# Fitting a minibinder to a mixed polar and nonpolar surface

This site on a DUF6194 domain-containing protein from Pseudomonadota posed a mixed chemical problem. Methionines and aromatic rings lay among charged residues, largely in loops, and covering such a surface means displacing water from both. All structures and binding outcomes described here were computed, and none was measured in an assay.

Target: MPIPLDTVKQDILALGSDLHIDTTTPDLFFFRGQERTMPFATIVTRDSDYDTFSKLDAEGDFRLNMGLSRGEFEALFPNHVTRKALDASQFDYAIRDSFFPHPHYGRMRWVSVVNPDILYPQCLDFLHHAFERARR

Starting binder, 82 residues: MTKEEAYKKIEKIAKKNGLDFEEMLGIVFFKIFMGFNPSIFEKYKKKYGKKKLTKKQEEVIDEALDVFIEFLLDKYGGDDDD

Modelled complex:
């Protein structure tokens, strides 16, 4: 059963007391400490002018995006993820409950998952590690 | 790579290709921050969001983007390499 967005949001907020969430748009941007330029995780809740990859059409659809370490990312994607591979749609960005490199930021070792379910325990591990790497 | 080193490399790419450095950097910021930072993205979207680029210009921008991604990975990326 897919994990509800509100559950994911609360689980991320529970990682620590020094989180800041940017809610100026319908998408969610999670920062640690005083950092306000680069988040450690984001949640996209709808298609937009510049992000229609995941077909977030149904109520409750969302894409969880997380910055990974080199080791974590290479364990998921052992071949080099190039801009050409991302642009040529080598990955299915609309698949649910499956990891794929972030459509824009896979080269920055960002991973995405739409409506996580079976994969959610691993998402929690990735979120914990990303939060710990986002130093303050 | 430091921020200054990245900017110098991007400036060299701009000069080599007869492009304006400030414009190139703005387009790089627009492309990087669209999914990371709504405030930064909106700042650069207004000026560069509808700009049409030739295929050659896109290739040059991609080269500059690669440089800035390397800087961001050094600053914000995982620490497995150290």
């Amino acid at each position: 059963m897919p994990i509800p967005l509100d559950t994911v949001k609360q689980d991320i907020l529970a990682l620590g007391s020094d989180l800041h969430i940017d809610t100026t748009t319908p998408d969610l941007f999670f920062f640690r400490g005083q950092e306000r330029t680069m988040p450690f995780a984001t949640i996209v809740t709808r298609d937009s002018d510049y992000d229609t990859f995941s077909k977030l059409d149904a109520e409750g659809d969302f894409r969880l995006n997380m910055g990974l370490s080199r080791g974590e990312f290479e364990a998921l994607f052992p071949n080099h993820v190039t801009r050409k591979a991302l642009d040529a749609s080598q990955f299915d960005y609309a698949i649910r409950d499956s990891f794929f490199p972030h459509p824009h930021y896979g080269r920055m070792r960002w991973v995405s998952v739409v409506n996580p379910d079976i994969l959610y325990p691993q998402c929690l591990d990735f979120l914990h590690h990303a939060f710990e790497r986002a130093r303050r | 790579m430091t921020k200054e080193e990245a900017y110098k490399k991007i400036e060299k790419i701009a000069k080599k290709n007869g492009l304006d450095f400030e414009e190139m950097l703005g387009i790089v910021f627009f492309k990087i921050f669209m999914g990371f930072n709504p405030s930064i993205f909106e700042k650069y979207k207004k000026k560069y969001g509808k700009k049409k680029l030739t295929k050659k210009q896109e290739e040059v921008i991609d080269e500059a983007l690669d440089v800035f991604i390397e800087f961001l990975l050094d600053k914000y990326g995982g620490d497995d390499d150290d």

Every swap was made in the binder, and each mutant was compared with the baseline, the best design up to that point.

## Gly78→Met and Asp82→Asn

In the binder's tail, Gly78 grazed target Leu68, Ser69, Arg109 and Arg133, while Asp82 had no lasting partner. The predicted effect was neutral, and the baseline stood. Met78 lay against target Met108 and made a backbone hydrogen bond to Arg109, without evident benefit.

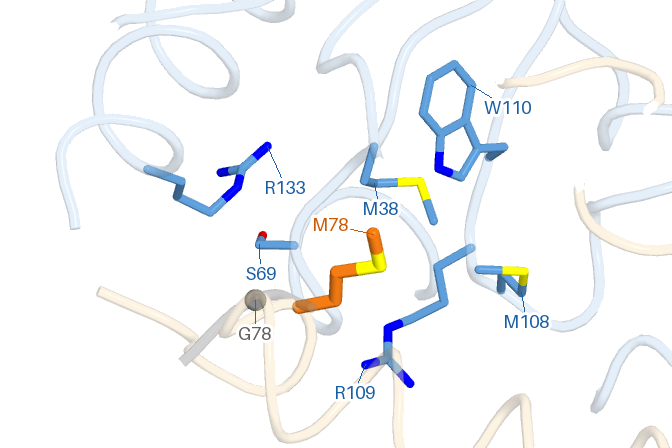
Gly78→Met, old residue in gray and new in orange, with target residues including Met108 and Arg109 in blue. Dashes in these pictures mark polar contacts in a single prediction; the text goes by what most predictions agree on, which may be fewer bonds.

## Glu23→Asp and Phe36→Met

Glu23, in helix 2, made no steady contact, whereas loop residue Phe36 nestled among target Met38, Pro39, Tyr105, Met108 and Trp110. The pair had a positive predicted effect and was carried forward. Met36 kept those partners except Met108, and binder Met34 and Ile40 reached target Tyr50 and Thr37, respectively. Flexible methionine may have let its neighbors settle, although the swaps were not separated.

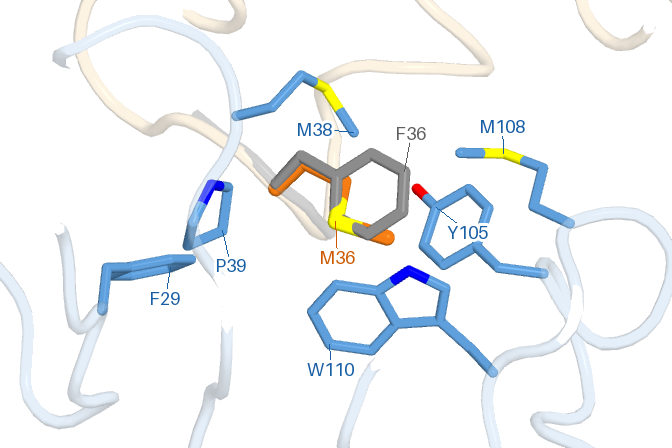
Phe36→Met with target Met38, Pro39, Tyr105 and Trp110.

## Met36→Val and Asp79→Leu

Met36 occupied that nonpolar patch, and tail residue Asp79 formed salt bridges with target Arg70 and Arg109. The predicted effect was strongly negative, so neither swap stayed. Val36 fell short of target Trp110, and Leu79 found no stable partner. Lost reach, lost charge pairing or both could have been responsible.

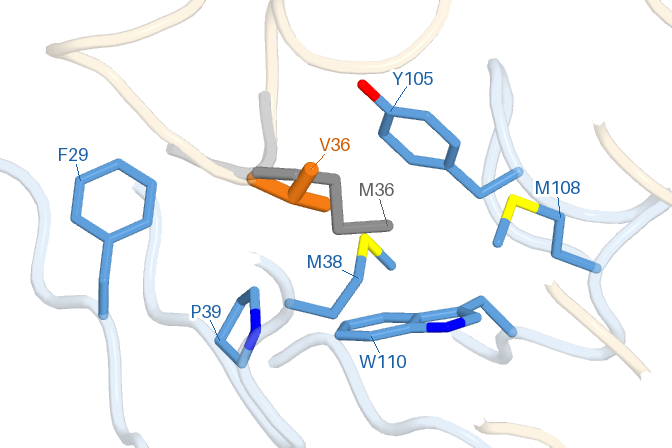
Met36→Val with target Met38, Tyr105 and Trp110.

## Ile32→Leu, Met34→Pro and Gly78→Leu

In helix 2, the Ile32 backbone bonded to target Tyr105, and Met34 touched target Tyr50 and His104. Gly78 paired its backbone with that of target Arg70. This mutant was dropped for a negative predicted effect. The leucines preserved the backbone bonds, but Pro34 only skimmed the target. Proline, lacking an amide hydrogen, may also have disturbed the helix.

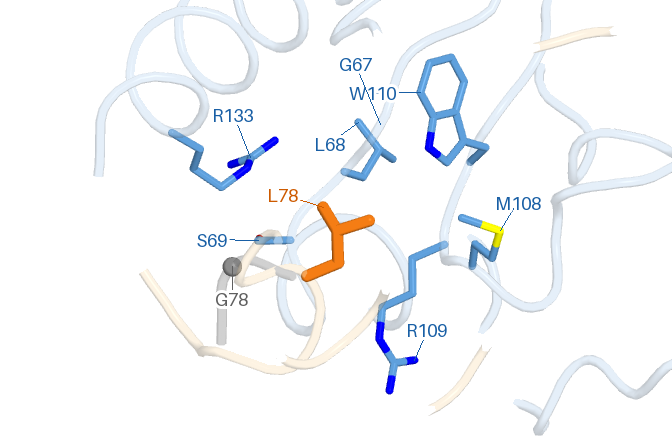
Gly78→Leu with target Gly67, Arg109 and Trp110.

## Ile32→Trp, Leu65→Gln and Ile69→Val

Ile32 bonded to target Tyr105. In helix 4, Leu65 brushed target Arg107, and Ile69 rested on target Arg107 and Met108. A large negative predicted effect left the baseline in place. Trp32 added packing and Gln65 a hydrogen bond, but binder Lys31, Phe33 and Ile40 lost contacts. The bulky indole perhaps displaced its neighbors.

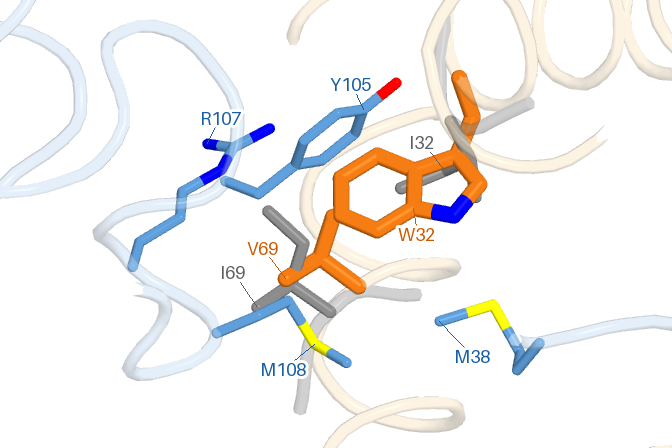
Ile32→Trp and Ile69→Val with target Tyr105, Arg107 and Met108.

## Lys31→Glu, Ile69→Lys and Leu72→Pro

Lys31 sat near the like charge of target Arg83 and bonded through its backbone to target Tyr105. Ile69 and Leu72 both covered target Met108. The predicted effect was sharply negative, and the mutant was discarded. No reliable bound arrangement emerged, so helix damage from proline and a poorly accommodated lysine remained conjectures.

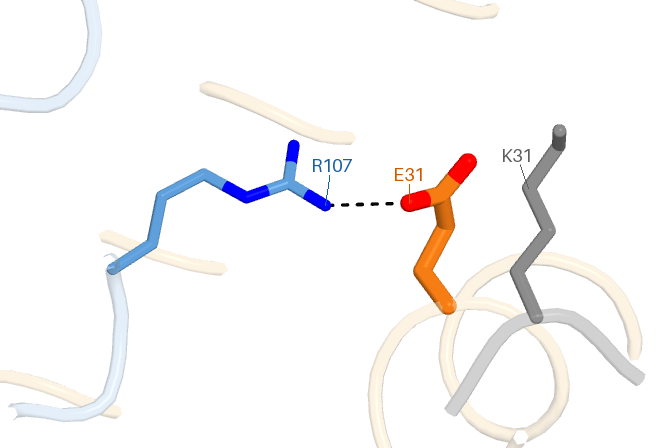
Lys31→Glu with target Arg107.

## Gly78→Met, Asp79→Asn and Asp80→Glu

Gly78 bonded to the backbone of target Arg70, Asp79 paired with target Arg70 and Arg109, and Asp80 was unattached. Together the swaps had a positive predicted effect and entered the baseline. Met78 leaned on target Gly67 and Arg109, and Asn79 hydrogen-bonded to that arginine. Glu80 formed a salt bridge with target Arg136, while binder Asp81 took over the bridge to Arg70. Since Met78 had appeared in a neutral mutant, the rearranged polar contacts probably contributed.

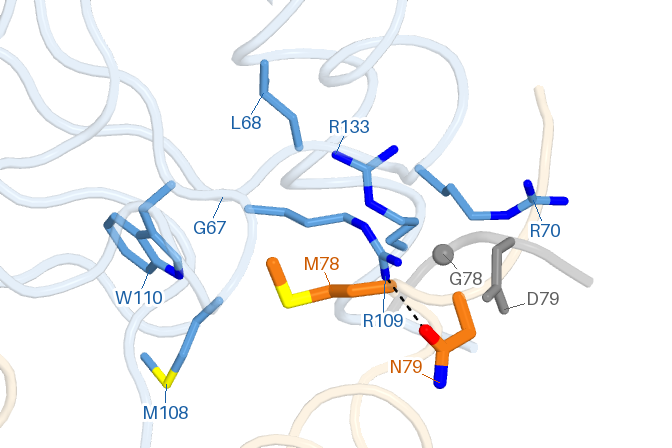
Gly78→Met and Asp79→Asn with target Gly67, Arg70 and Arg109.

## Phe33→Trp and Asp66→Glu

Phe33, in helix 2, lay over target Thr37 and Met38, and Asp66, in helix 4, paired with target Arg107. The predicted effect was negligible, and the baseline held. Trp33 kept the same partners, and Glu66 added a salt bridge to target Arg83. Binder Asp62 lost its own bridge to that arginine, suggesting an even trade.

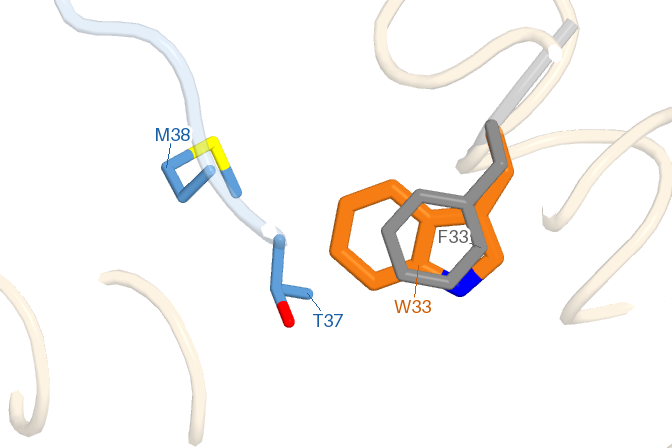
Phe33→Trp with target Thr37 and Met38.

## Met36→Arg and Glu80→Gln

Met36 contacted target Met38, Pro39, Tyr105 and Trp110, while Glu80 paired with target Arg136. The swaps were rejected, their predicted effect being strongly negative. Arg36 still reached the patch, but binder Ile32 and Gly35 lost backbone bonds to target Tyr105, and Gln80 gave up the salt bridge. Placing a charge among nonpolar groups was a likely cost.

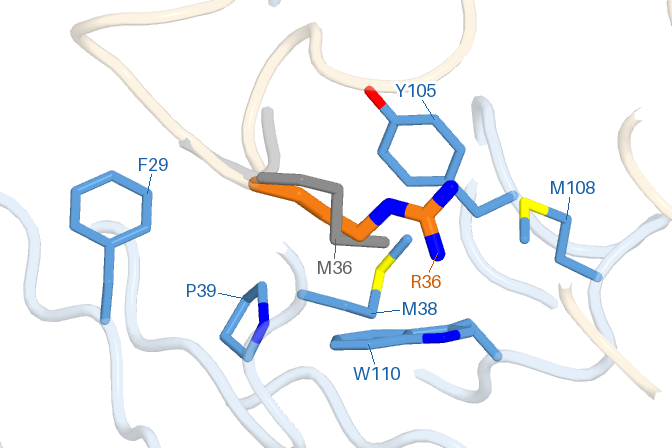
Met36→Arg with target Met38, Tyr105, Met108 and Trp110.

## Phe41→Ile, Asp62→Leu and Leu72→Phe

Phe41, in helix 3, met target Tyr50. Asp62 bridged to target Arg83 and Arg107, and Leu72 lightly touched target Met38 and Met108. Here the predicted effect was negative, and nothing was kept. Ile41 lost Tyr50, and Leu62 lay against Arg107 with no charge to offer. These losses apparently outweighed Phe72's packing against Met38.

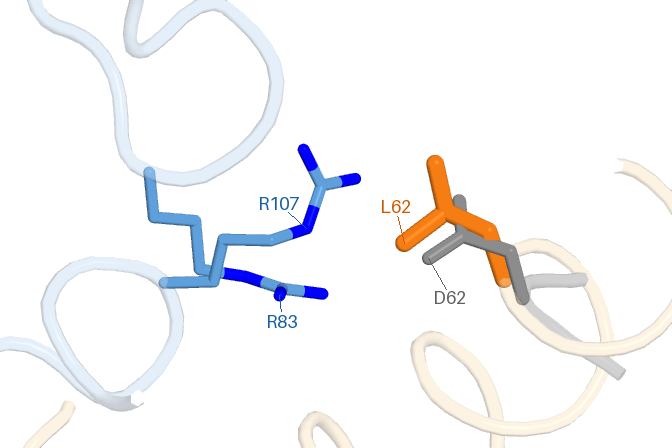
Asp62→Leu with target Arg83 and Arg107.

## Phe30→Met, Met78→Arg and Glu80→Gln

Phe30, in helix 2, touched target Tyr50. Met78 lay on target Gly67 and Arg109, and Glu80 bridged to target Arg136. The baseline remained after a roughly neutral predicted effect. The Tyr50 contact and the bridge disappeared, but Arg78 hydrogen-bonded to the target backbone at Leu68, Met108 and Arg109, possibly compensating.

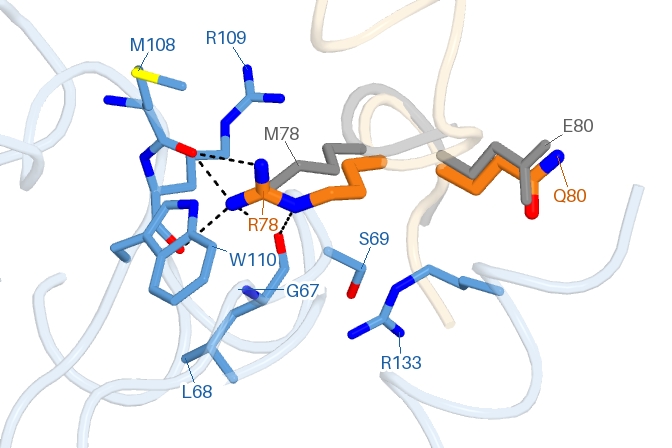
Met78→Arg and Glu80→Gln with target Leu68, Met108, Arg109 and Arg133.

## Phe33→Tyr, Met78→Trp and Asp82→Asn

Phe33 covered target Thr37 and Met38, and Met78 covered target Gly67 and Arg109. Asp82 bonded to target Ser69, close to the like charge of target Glu72. The predicted effect was positive, making this mutant the baseline. Trp78 spread across target Met38, Gly67, Met108 and Trp110 with its backbone bonds intact, while Tyr33 retained only Thr37. Broader nonpolar burial and relief of repulsion by Asn82 were both plausible contributors.

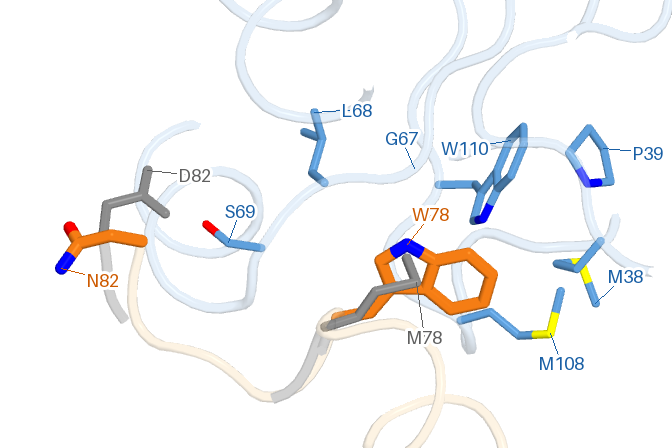
Met78→Trp and Asp82→Asn with target Met38, Gly67, Met108 and Trp110.

## Leu65→Glu, Asp66→Thr and Ile69→Met

All three helix 4 residues contacted target Arg107, with Asp66 also engaging target Arg83 and Ile69 target Met108. The predicted effect was essentially nil, so the swaps were not adopted. Glu65 supplied a salt bridge to Arg107, Thr66 hydrogen-bonded to both arginines, and Met69 preserved the packing. The charge pairing seemed largely to have moved along the helix.

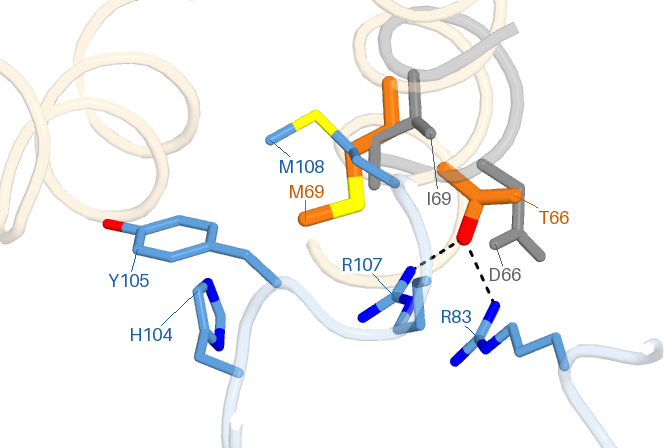
Ile69→Met and Asp66→Thr with target Arg83, Arg107 and Met108.

## Asn37→Trp, Lys45→Tyr and Trp78→Asp

Loop residue Asn37 hydrogen-bonded to the target backbone at Arg36 and Thr37. Lys45, in helix 3, grazed target Tyr50, and Trp78 covered the surface around target Trp110. A strongly negative predicted effect ruled this mutant out. The complex could not be modelled with confidence, perhaps because a polar anchor and a nonpolar anchor were removed together.

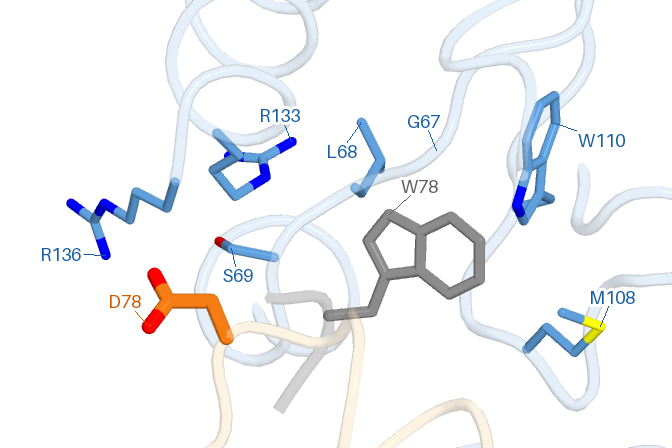
Trp78→Asp with target Gly67, Met108 and Trp110.

## Phe30→Thr, Tyr76→Phe and Gly77→Trp

Phe30 rested on target Tyr50, Tyr76 in helix 4 hydrogen-bonded to target Glu35, and Gly77 skimmed target Ser69 and Arg133. The predicted effect proved negative, leaving the baseline unchanged. Thr30 lost its contact, and Phe76 lacked the bonding hydroxyl. Trp77 reached target Trp110 and Arg133, but binder Trp78 let go of target Met38 and Met108, suggesting that the adjacent indoles competed for room.

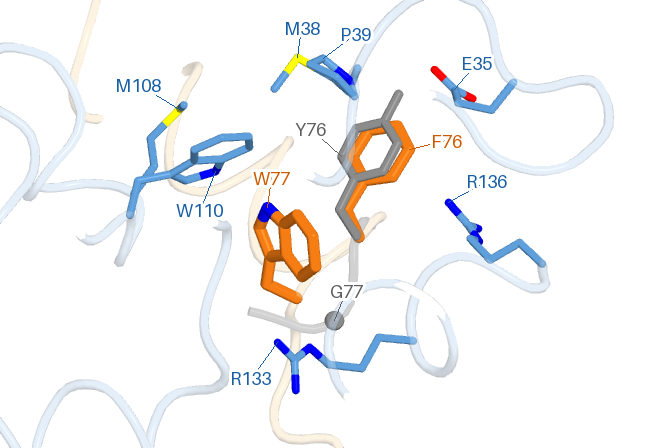
Tyr76→Phe and Gly77→Trp with target Glu35, Trp110 and Arg133.

## Ile69→Asp, Trp78→Ile and Asn79→Trp

Ile69 lay against target Arg107 and Met108, Trp78 spanned its nonpolar patch, and Asn79 bonded to target Arg70 and Arg109. The predicted effect was negative by a wide margin, and the baseline was retained. Asp69 gained salt bridges to target Arg83 and Arg107, but Ile78 made no lasting contact and Trp79 only glancing ones. Loosening this stretch of tail probably outweighed the new charge pairs.

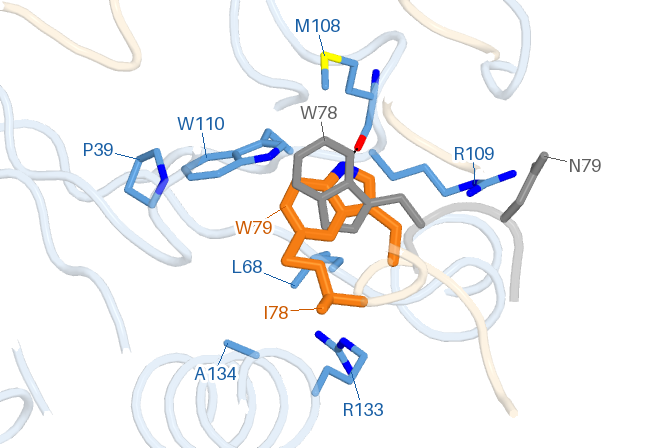
Trp78→Ile and Asn79→Trp, with the old binder overlaid on the new pose, near target Met108, Arg109 and Trp110.

## The resulting design

The best design overall came from the Phe33→Tyr, Met78→Trp and Asp82→Asn mutant, which also inherited Asp23, Met36, Asn79 and Glu80. Relative to the start, the predicted effect was strongly positive, and the interface was modelled with confidence.

Final binder: MTKEEAYKKIEKIAKKNGLDFEDMLGIVFFKIYMGMNPSIFEKYKKKYGKKKLTKKQEEVIDEALDVFIEFLLDKYGWNEDN

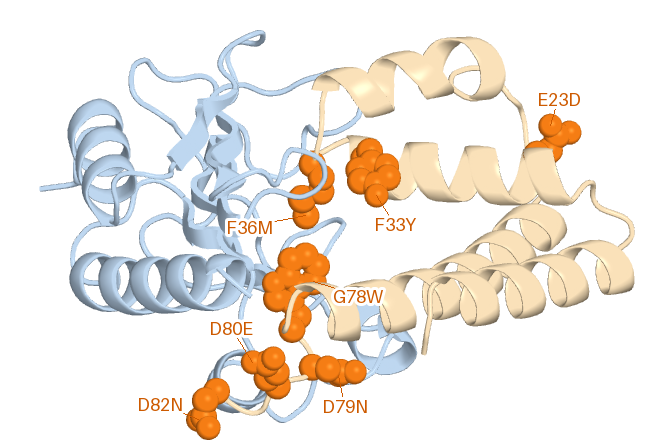
The whole final complex, target pale blue and binder pale orange, with side chains that differ from the start as orange spheres.

## What the target wanted

Because swaps always came in groups, preferences at single positions remained inferences. The predictions favored flexible, uncharged methionine at binder position 36 and broad, aromatic tryptophan at 78, both against target Met38 and Trp110. Binder Phe30, Met34 and Phe41 supplied nonpolar cover for target Tyr50, and isoleucine or methionine at binder position 69 suited target Met108.

Around this packing, the favored design hydrogen-bonded through Asn37, Tyr76 and Asn79, and through the backbone of helix 2 and the tail. Acidic side chains at binder positions 62, 66 and 80 met target arginines, although some of these pairings could be traded for other polar contacts.

The predictions disfavored mutants with proline in the contacting helices, valine or arginine at 36, a charge at 69, aspartate or isoleucine in place of Trp78, or a bulky ring at 77. Added contacts tended not to help when existing anchors were lost along the way.